# Mutating a nanobody against an HPt domain-containing protein

The target is an HPt domain-containing protein from Candidatus Moranbacteria bacterium CG23_combo_of_CG06-09_8_20_14_all_35_22.

Target sequence: MNKKEKLSEIIRNSTLNDFDKNMWFVFIQSVNDEQIIPLLELLREDTTENLEIITHNLKQKIKLAGNNHLKNAQEIVDEELKIIEEKLSKE

Starting nanobody: QVQLVESGGGLVQPGGSLRLSCAASGSILGVFESGWYRQAPGKQRELVAHITIGGSTNYADSVKGRFTISRDNAKNTVYLQMNSLKPEDTAVYYCNERALALDISSRRFVILPDSWGQGTQVTVSS

Structure prediction before any mutation:
């Protein structure tokens, strides 16, 4: 079974609502199999909890893209760097 | 990192059509957004068309109804179909793309720095 099919099966069998499942099915079409490996690794254990967390984050990115499609590219990069920097300071 | 190569530019008469392609190479998880920009001599670069991870599209008013942006995810290629071309569409056209990566330790997608192509010339002249 290829990696897209494996991820799709995880999504289909999950407790996500229909809107979130459809969002995932659209997203899966935008990535190749090689790039799904880290996502499948994340979902190997604690699948429901990890799927809820990553689904929330993906929705935030889609909303950011829709709300900020005219935003300066530098502003977007700066926002992501702040998030990464905050994570590193907790280590 | 992602490298972008534009193609499909050229010389065309007013009223004609061209299809620009932007092929992405390199390893990406997914595409956050893709866009076509243009720059005429002596002018600032302007957004022409934009497509997001969610499938939303946006167009400059000057091209609405004439240009269509689309993405073929299997080929990692973004297209700009340009119909009913006018002399004012003459410019160097650039593609721009931002990718997502998954950060496993934080369990989040992150937006990577954008990539730009080298540009392809479109000239509309009788």
């Amino acid at each position: 079974m290829n990696k897209k099919e494996k991820l799709s099966e995880i999504i289909r069998n999950s407790t996500l609502n229909d809107f979130d499942k459809n969002m995932w099915f659209v997203f899966i079409q935008s990535v190749n199999d090689e790039q799904i490996i880290p996502l499948l690794e994340l979902l190997r254990e604690d699948t429901t909890e990890n799927l809820e967390i990553i689904t929330h984050n993906l929705k935030q990115k889609i909303k950011l893209a829709g709300n900020n499609h005219l935003k300066n590219a530098q502003e977007i990069v700066d926002e992501e760097l702040k998030i990464i920097e905050e994570k590193l300071s907790k280590e | 990192q992602v490298q972008l190569v534009e193609s499909g530019g050229g010389l065309v008469q007013p009223g004609g059509s061209l299809r620009l392609s932007c092929a992405a190479s390199g390893s990406i998880l997914g595409v956050f957004e893709s866009g076509w920009y243009r720059q005429a001599p002596g002018k600032q670069r302007e957004l022409v068309a934009h497509i997001t991870i969610g499938g939303s599209t946006n167009y400059a008013d000057s091209v609405k109804g004439r240009f269509t942006i689309s993405r073929d995810n299997a080929k990692n290629t973004v297209y700009l179909q340009m119909n009913s071309l006018k002399p004012e569409d003459t410019a160097v056209y650039y593609c721009n793309e931002r990718a997502l990566a998954l950060d496993i330790s934080s369990r989040r997608f992150v937006i990577l720095p954008d990539s730009w192509g080298q540009g392809t010339q479109v000239t509309v002249s009788s």

The site is mostly helical. Target F27, L39, I54 and L58 offer a hydrophobic surface to CDR3, with polar Q35, E49, N50 and N57 around it, while CDR1 and CDR2 reach target A65. Numbering is sequential along each chain, and mutations are always in the nanobody. All structures and changes in binding here come from computation, not experiment.

## G30Y, R98Y, R108E

G30 grazes target Q35, R98 rests on target A73, and R108 on target N57. The mutant scores far below the starting design, with no reliable pose. Reversing the charge at 108 could be costly, but either tyrosine might also contribute.

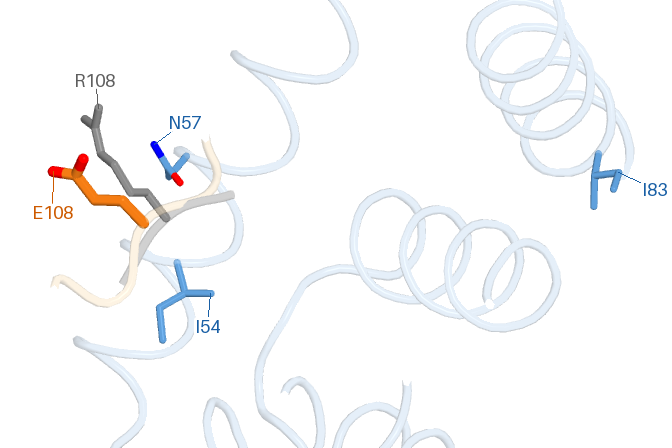
R108E near target I54 and N57, with the old side chain gray, the new one orange and target residues blue. The close-ups each come from a single predicted structure, whose polar contacts are dashed; some don't hold up in repeat predictions, and the text doesn't count them.

## I28T, T52F, R107G, R108E

I28 brushes target N32, T52 meets target A65, and R108 meets target N57. R107 forms a salt bridge with target E49 and a hydrogen bond to target N50. This one also lands far below the start, without a dependable pose. Glycine can make neither side-chain bond, a plausible cost.

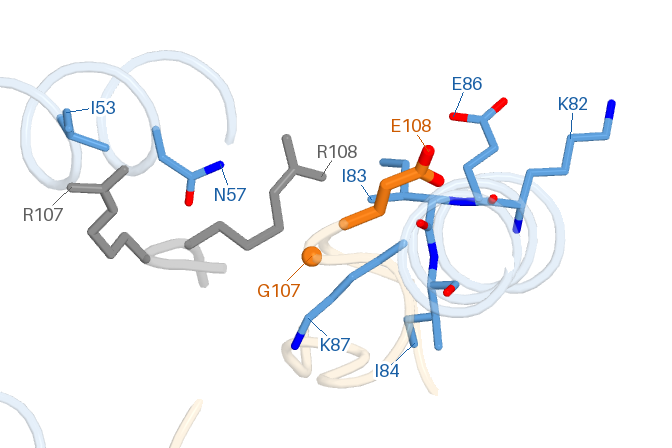
R107G and R108E overlaid on the earlier pose, near target I53 and N57.

## E33P, H50N, I104F, I111R

E33 has no steady partner and H50 skims target H69. I104 sits on target P38, and I111 on target K61 and I76. The result is far below the start, its placement uncertain. Arginine beside a target lysine may be repelled, and proline may distort CDR1.

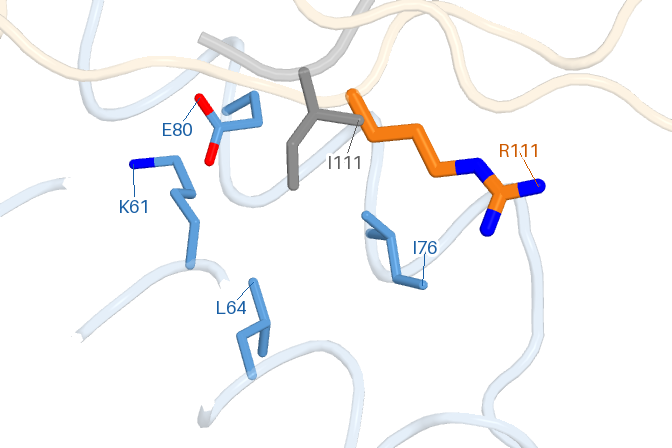
I111R overlaid on the earlier pose, near target K61 and I76.

## L29H, R98M, R107S

L29 leans on target Q35, R98 on target A73, and R107 pairs with target E49. Scoring far below the start, the mutant has no convincing pose. Serine is short and uncharged, so the lost salt bridge is again a suspect.

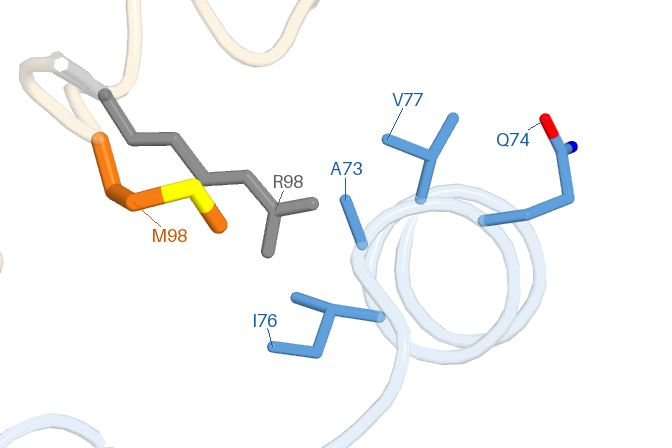
R98M overlaid on the earlier pose, near target A73 and I76.

## L29S, T52Q, I53N, I111E

L29 and T52 touch target Q35 and A65 respectively. Nanobody I53 covers target F27 and I62, and I111 lies on target K61 and I76. The combination falls far below the start and cannot be placed reliably. Three hydrophobic side chains become polar, which probably undermines the packing.

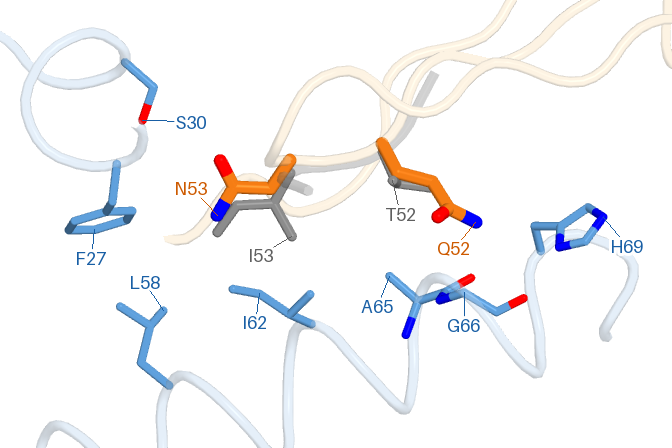
I53N and T52Q overlaid on the earlier pose, near target F27, I62 and A65.

## L29F, R107G, I111P, D114P

L29 contacts target Q35, R107 target E49, and I111 target K61 and I76, while D114 has no regular partner. Again the score is far below the start, with no trustworthy pose. Beyond the missing arginine, two new prolines may bend CDR3 out of shape.

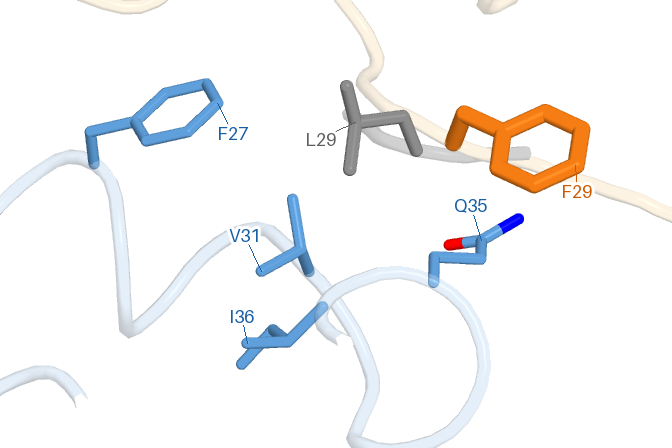
L29F overlaid on the earlier pose, near target F27 and Q35.

## G30Y, R98Y, L100G

G30 lightly touches target S30, V31 and Q35, R98 rests on target A73, and L100 grazes target F27 and L58. This mutant scores far above the start and becomes the best design so far, carrying all three mutations forward.

The pose shifts. Y30 packs against target F27 and Q35 and hydrogen-bonds to the latter's backbone. Y98 spreads over target K61, L64, A65 and H69, while G100 makes no steady contact. Nanobody F32 gains target L58, though F109 loses target W24.

The rings plausibly add buried surface. Yet the first mutant has both too, so context matters: glycine may give them room, keeping R108 may help, or both.

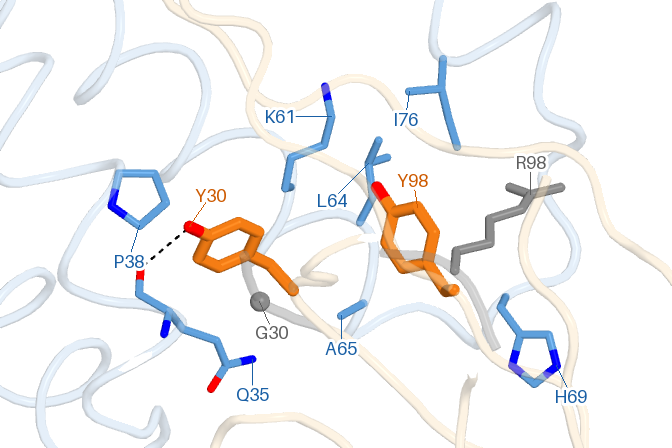
R98Y and G30Y with target Q35, K61, L64, A65 and H69.

## F32I, Y98R, I104Y

F32 lies against target L58 and K61, Y98 spans the target's K61 to H69 stretch, and I104 skims target P38 and L42. The mutant comes in far below the best design so far, lacking a reliable pose. Removing two rings around target K61 likely sacrifices packing against the lysine's long hydrocarbon stem.

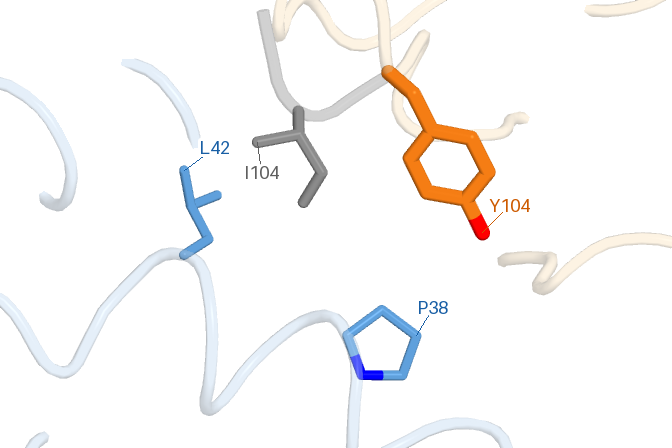
I104Y overlaid on the earlier pose, near target P38 and L42.

## Y30S, I53G, L102Y, R107G

Y30 and nanobody I53 share target F27, L102 meets target P38 and L39, and R107 bonds to target E49 and N50. Together these score far below the best design so far, and the pose is unresolved. Three contacting side chains shrink or vanish, probably leaving gaps.

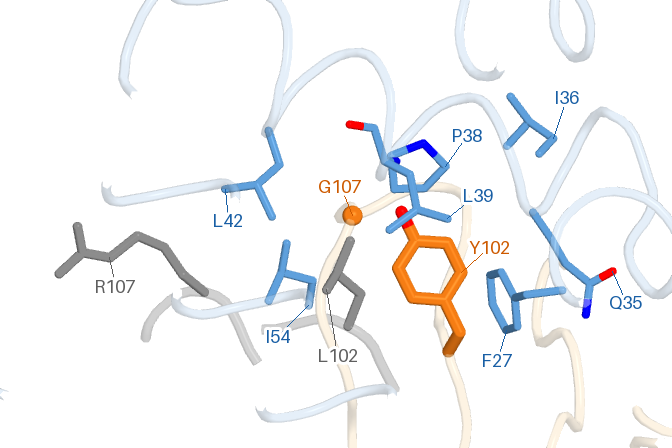
R107G and L102Y overlaid on the earlier pose, near target P38, L39 and L42.

## S34A, N96S, F109I, P113I

S34, N96 and P113 have no steady target contacts, whereas F109 nestles among target F27, L39, I54, L58 and K61. The score drops far below the best design so far, with no credible pose. Isoleucine may underfill that hollow, although the other mutations could disturb loop shape.

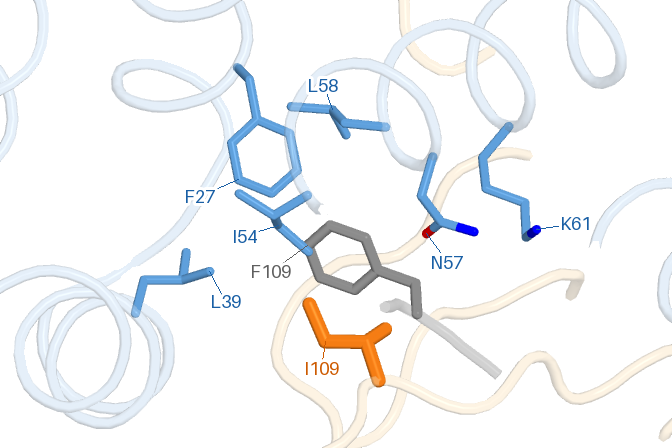
F109I overlaid on the earlier pose, near target F27, L39, I54 and L58.

## I28T, T52I, L102F, D114L

I28 touches target E34 and Q35, T52 grazes target A65, L102 meets target P38 and L39, and D114 has no steady partner. The mutant scores above the best design so far and replaces it, so all four mutations stay.

F102 now reaches target L39, L42 and I54, and I52 packs against target A65. T28 keeps target Q35, while L114 remains without a partner. Some contacts go, including nanobody F109's with target I54. Fuller hydrophobic packing at 102 and 52 is a reasonable explanation, though neither is tested alone.

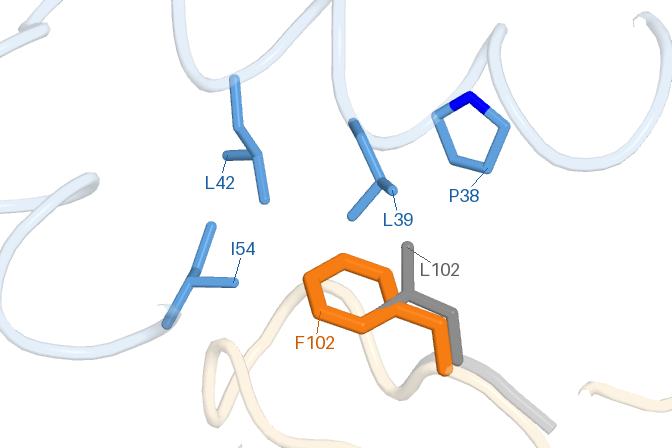
L102F with target P38, L39, L42 and I54.

## Y30Q, I53H, F102Y

Y30 sits on target F27 and Q35, nanobody I53 on target F27, S30 and I62, and F102 on target L39, L42 and I54. This set ends up far below the best design so far, without a dependable pose. Each replacement is more polar, which may suit these largely greasy surroundings poorly.

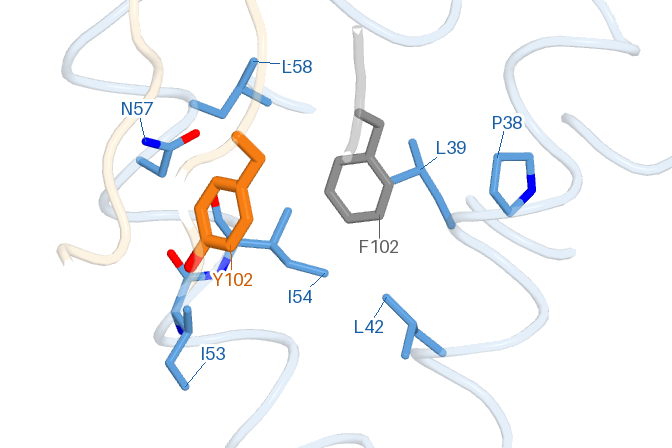
F102Y overlaid on the earlier pose, near target L39, L42 and I54.

## Y30W, I104L, P113I

Y30 contacts target F27 and Q35, I104 target P38 and L42, and P113 nothing consistently. The mutant scores far below the best design so far.

In a shifted pose, W30 keeps the backbone hydrogen bond to target Q35 but trades target F27 for V31 and L39. L104 meets target E41 and L42, and I113 stays unengaged. Nanobody F32 and I53 both lose target I62. The bulkier ring may displace its neighbours, but the contacts do not clearly explain so large a drop.

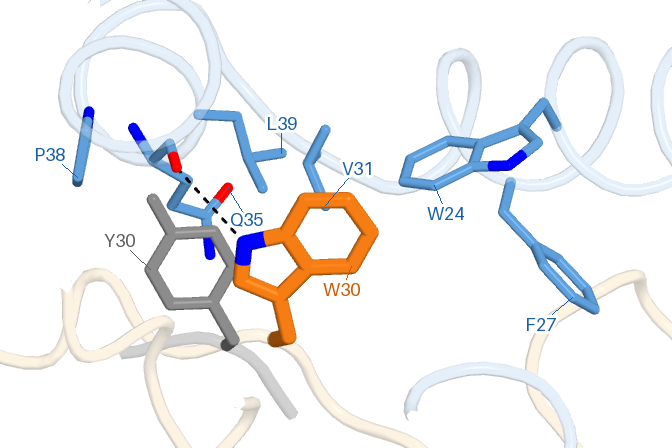
Y30W with target F27, V31, Q35 and L39.

## I52V, G54A, Y98L, F102W

I52 rests on target A65, and G54 brushes target V26 and S30. Y98 now hydrogen-bonds to the backbone of target K61, and F102 covers target L39, L42 and I54. The outcome is far below the best design so far, with placement uncertain. Leucine cannot make tyrosine's hydrogen bond, and tryptophan may be too large.

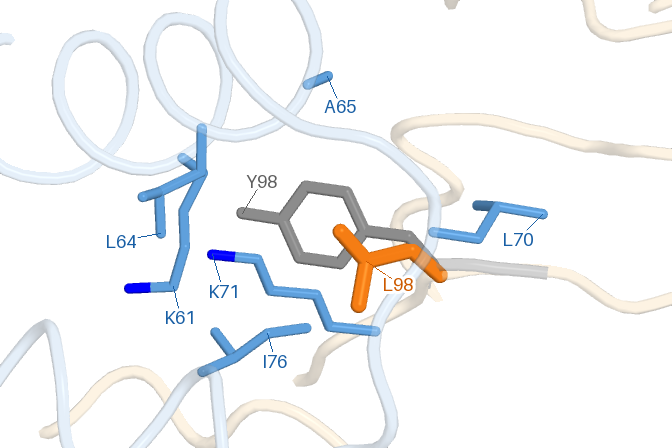
Y98L overlaid on the earlier pose, near target K61, L64 and A65.

## E33L, F102Y, R107G, I111P

E33 lies on target A65 and L70, F102 on the patch around target L42, and I111 on target K61 and I76. R107 pairs with target E49. This mutant scores far below the best design so far and has no reliable pose. A buried hydroxyl, a lost salt bridge or a kinked CDR3 could each be responsible.

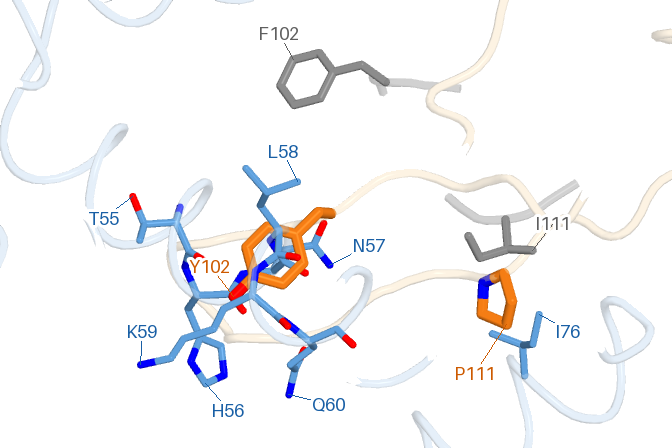
F102Y and I111P overlaid on the earlier pose, near target N57, L58 and I76.

## E33Q, E97W, Y98R, F102N

E33 touches target L70, which E97 only skims. Y98 packs around target K61, and F102 around target L42. The changes put the mutant far below the best design so far, with no convincing pose. Swapping both rings for polar side chains probably forfeits hydrophobic packing.

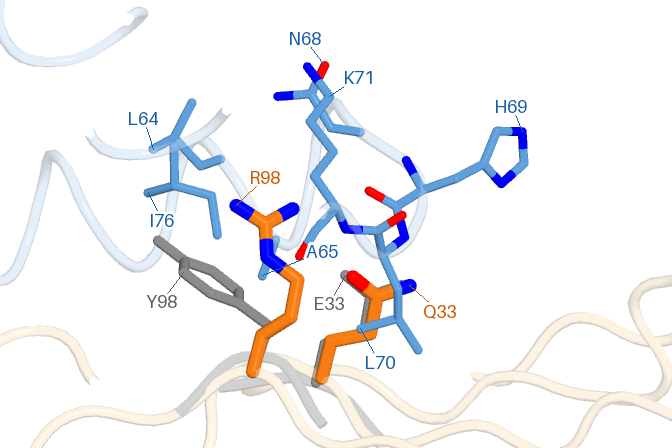
Y98R and E33Q overlaid on the earlier pose, near target L64, A65 and L70.

## Y30S, E33L, Y98R, R107G

Y30 and Y98 bond to the target backbone at Q35 and K61, E33 meets target A65 and L70, and R107 bonds to target E49 and N50. The score is far below the best design so far, and the pose is unresolved. Removing polar anchors across the site is a likely cause.

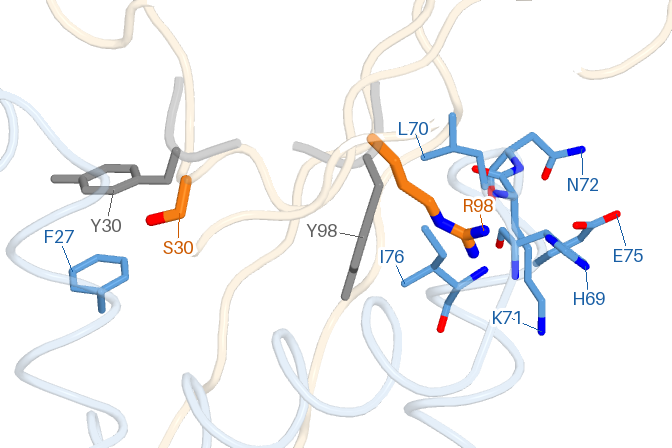
Y98R and Y30S overlaid on the earlier pose, near target F27, H69 and I76.

## Y30Q, N96Y, S106I

Y30 engages target F27 and Q35, while N96 and S106 graze target L70 and I53 respectively. The mutant scores far below the best design so far.

The pose moves, and Q30 keeps target F27 but loses target Q35 and its hydrogen bond. Neither Y96 nor I106 finds a steady partner, and nanobody T28 also leaves target Q35. CDR1 seems to lose its grip, though the other two mutations may contribute.

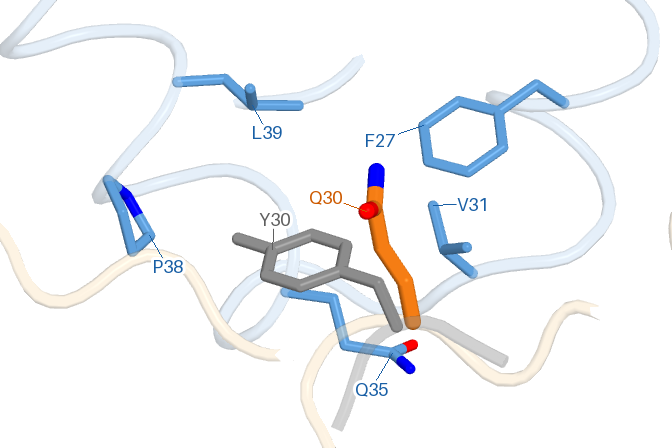
Y30Q with target F27, V31 and Q35.

## What this target wants from a binder

The overall best carries I28T, G30Y, T52I, R98Y, L100G, L102F and D114L. It scores far above the start in predicted binding, with a confidently modelled interface.

Final sequence: QVQLVESGGGLVQPGGSLRLSCAASGSTLYVFESGWYRQAPGKQRELVAHIIIGGSTNYADSVKGRFTISRDNAKNTVYLQMNSLKPEDTAVYYCNEYAGAFDISSRRFVILPLSWGQGTQVTVSS

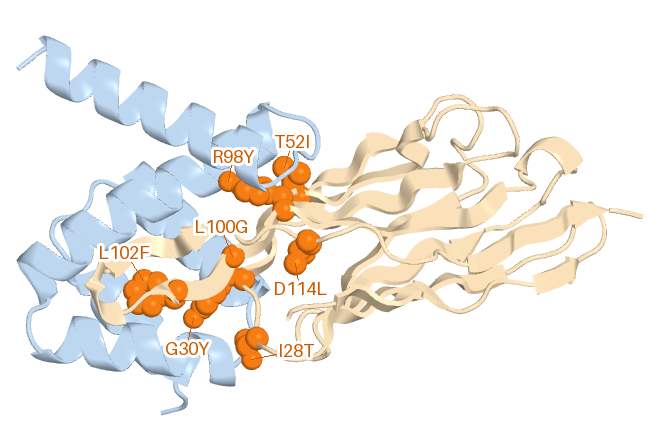
The final complex, with the target pale blue, the nanobody pale orange and side chains that differ from the start as orange spheres.

The predictions favor an aromatic core. Nanobody F32, F102 and F109 cover the hydrophobic surface that includes target F27, L39, L42, I54 and L58. Y30 and Y98, introduced alongside G100, combine ring packing with hydrogen bonds to the target backbone at Q35 and K61.

Around that core they favor aliphatic side chains: nanobody I52 on target A65, I53 on target F27 and I62, I104 on target P38 and L42, and I111 on target K61 and I76. Nanobody R107 supplies the charge for target E49, and R108 lies against target N57.

They disfavor removing either arginine, replacing either new tyrosine, putting polar residues at nanobody 53, 102 or 111, and using tryptophan at 30 or 102. Every mutant combines several changes, so these preferences are inferences from patterns rather than isolated effects.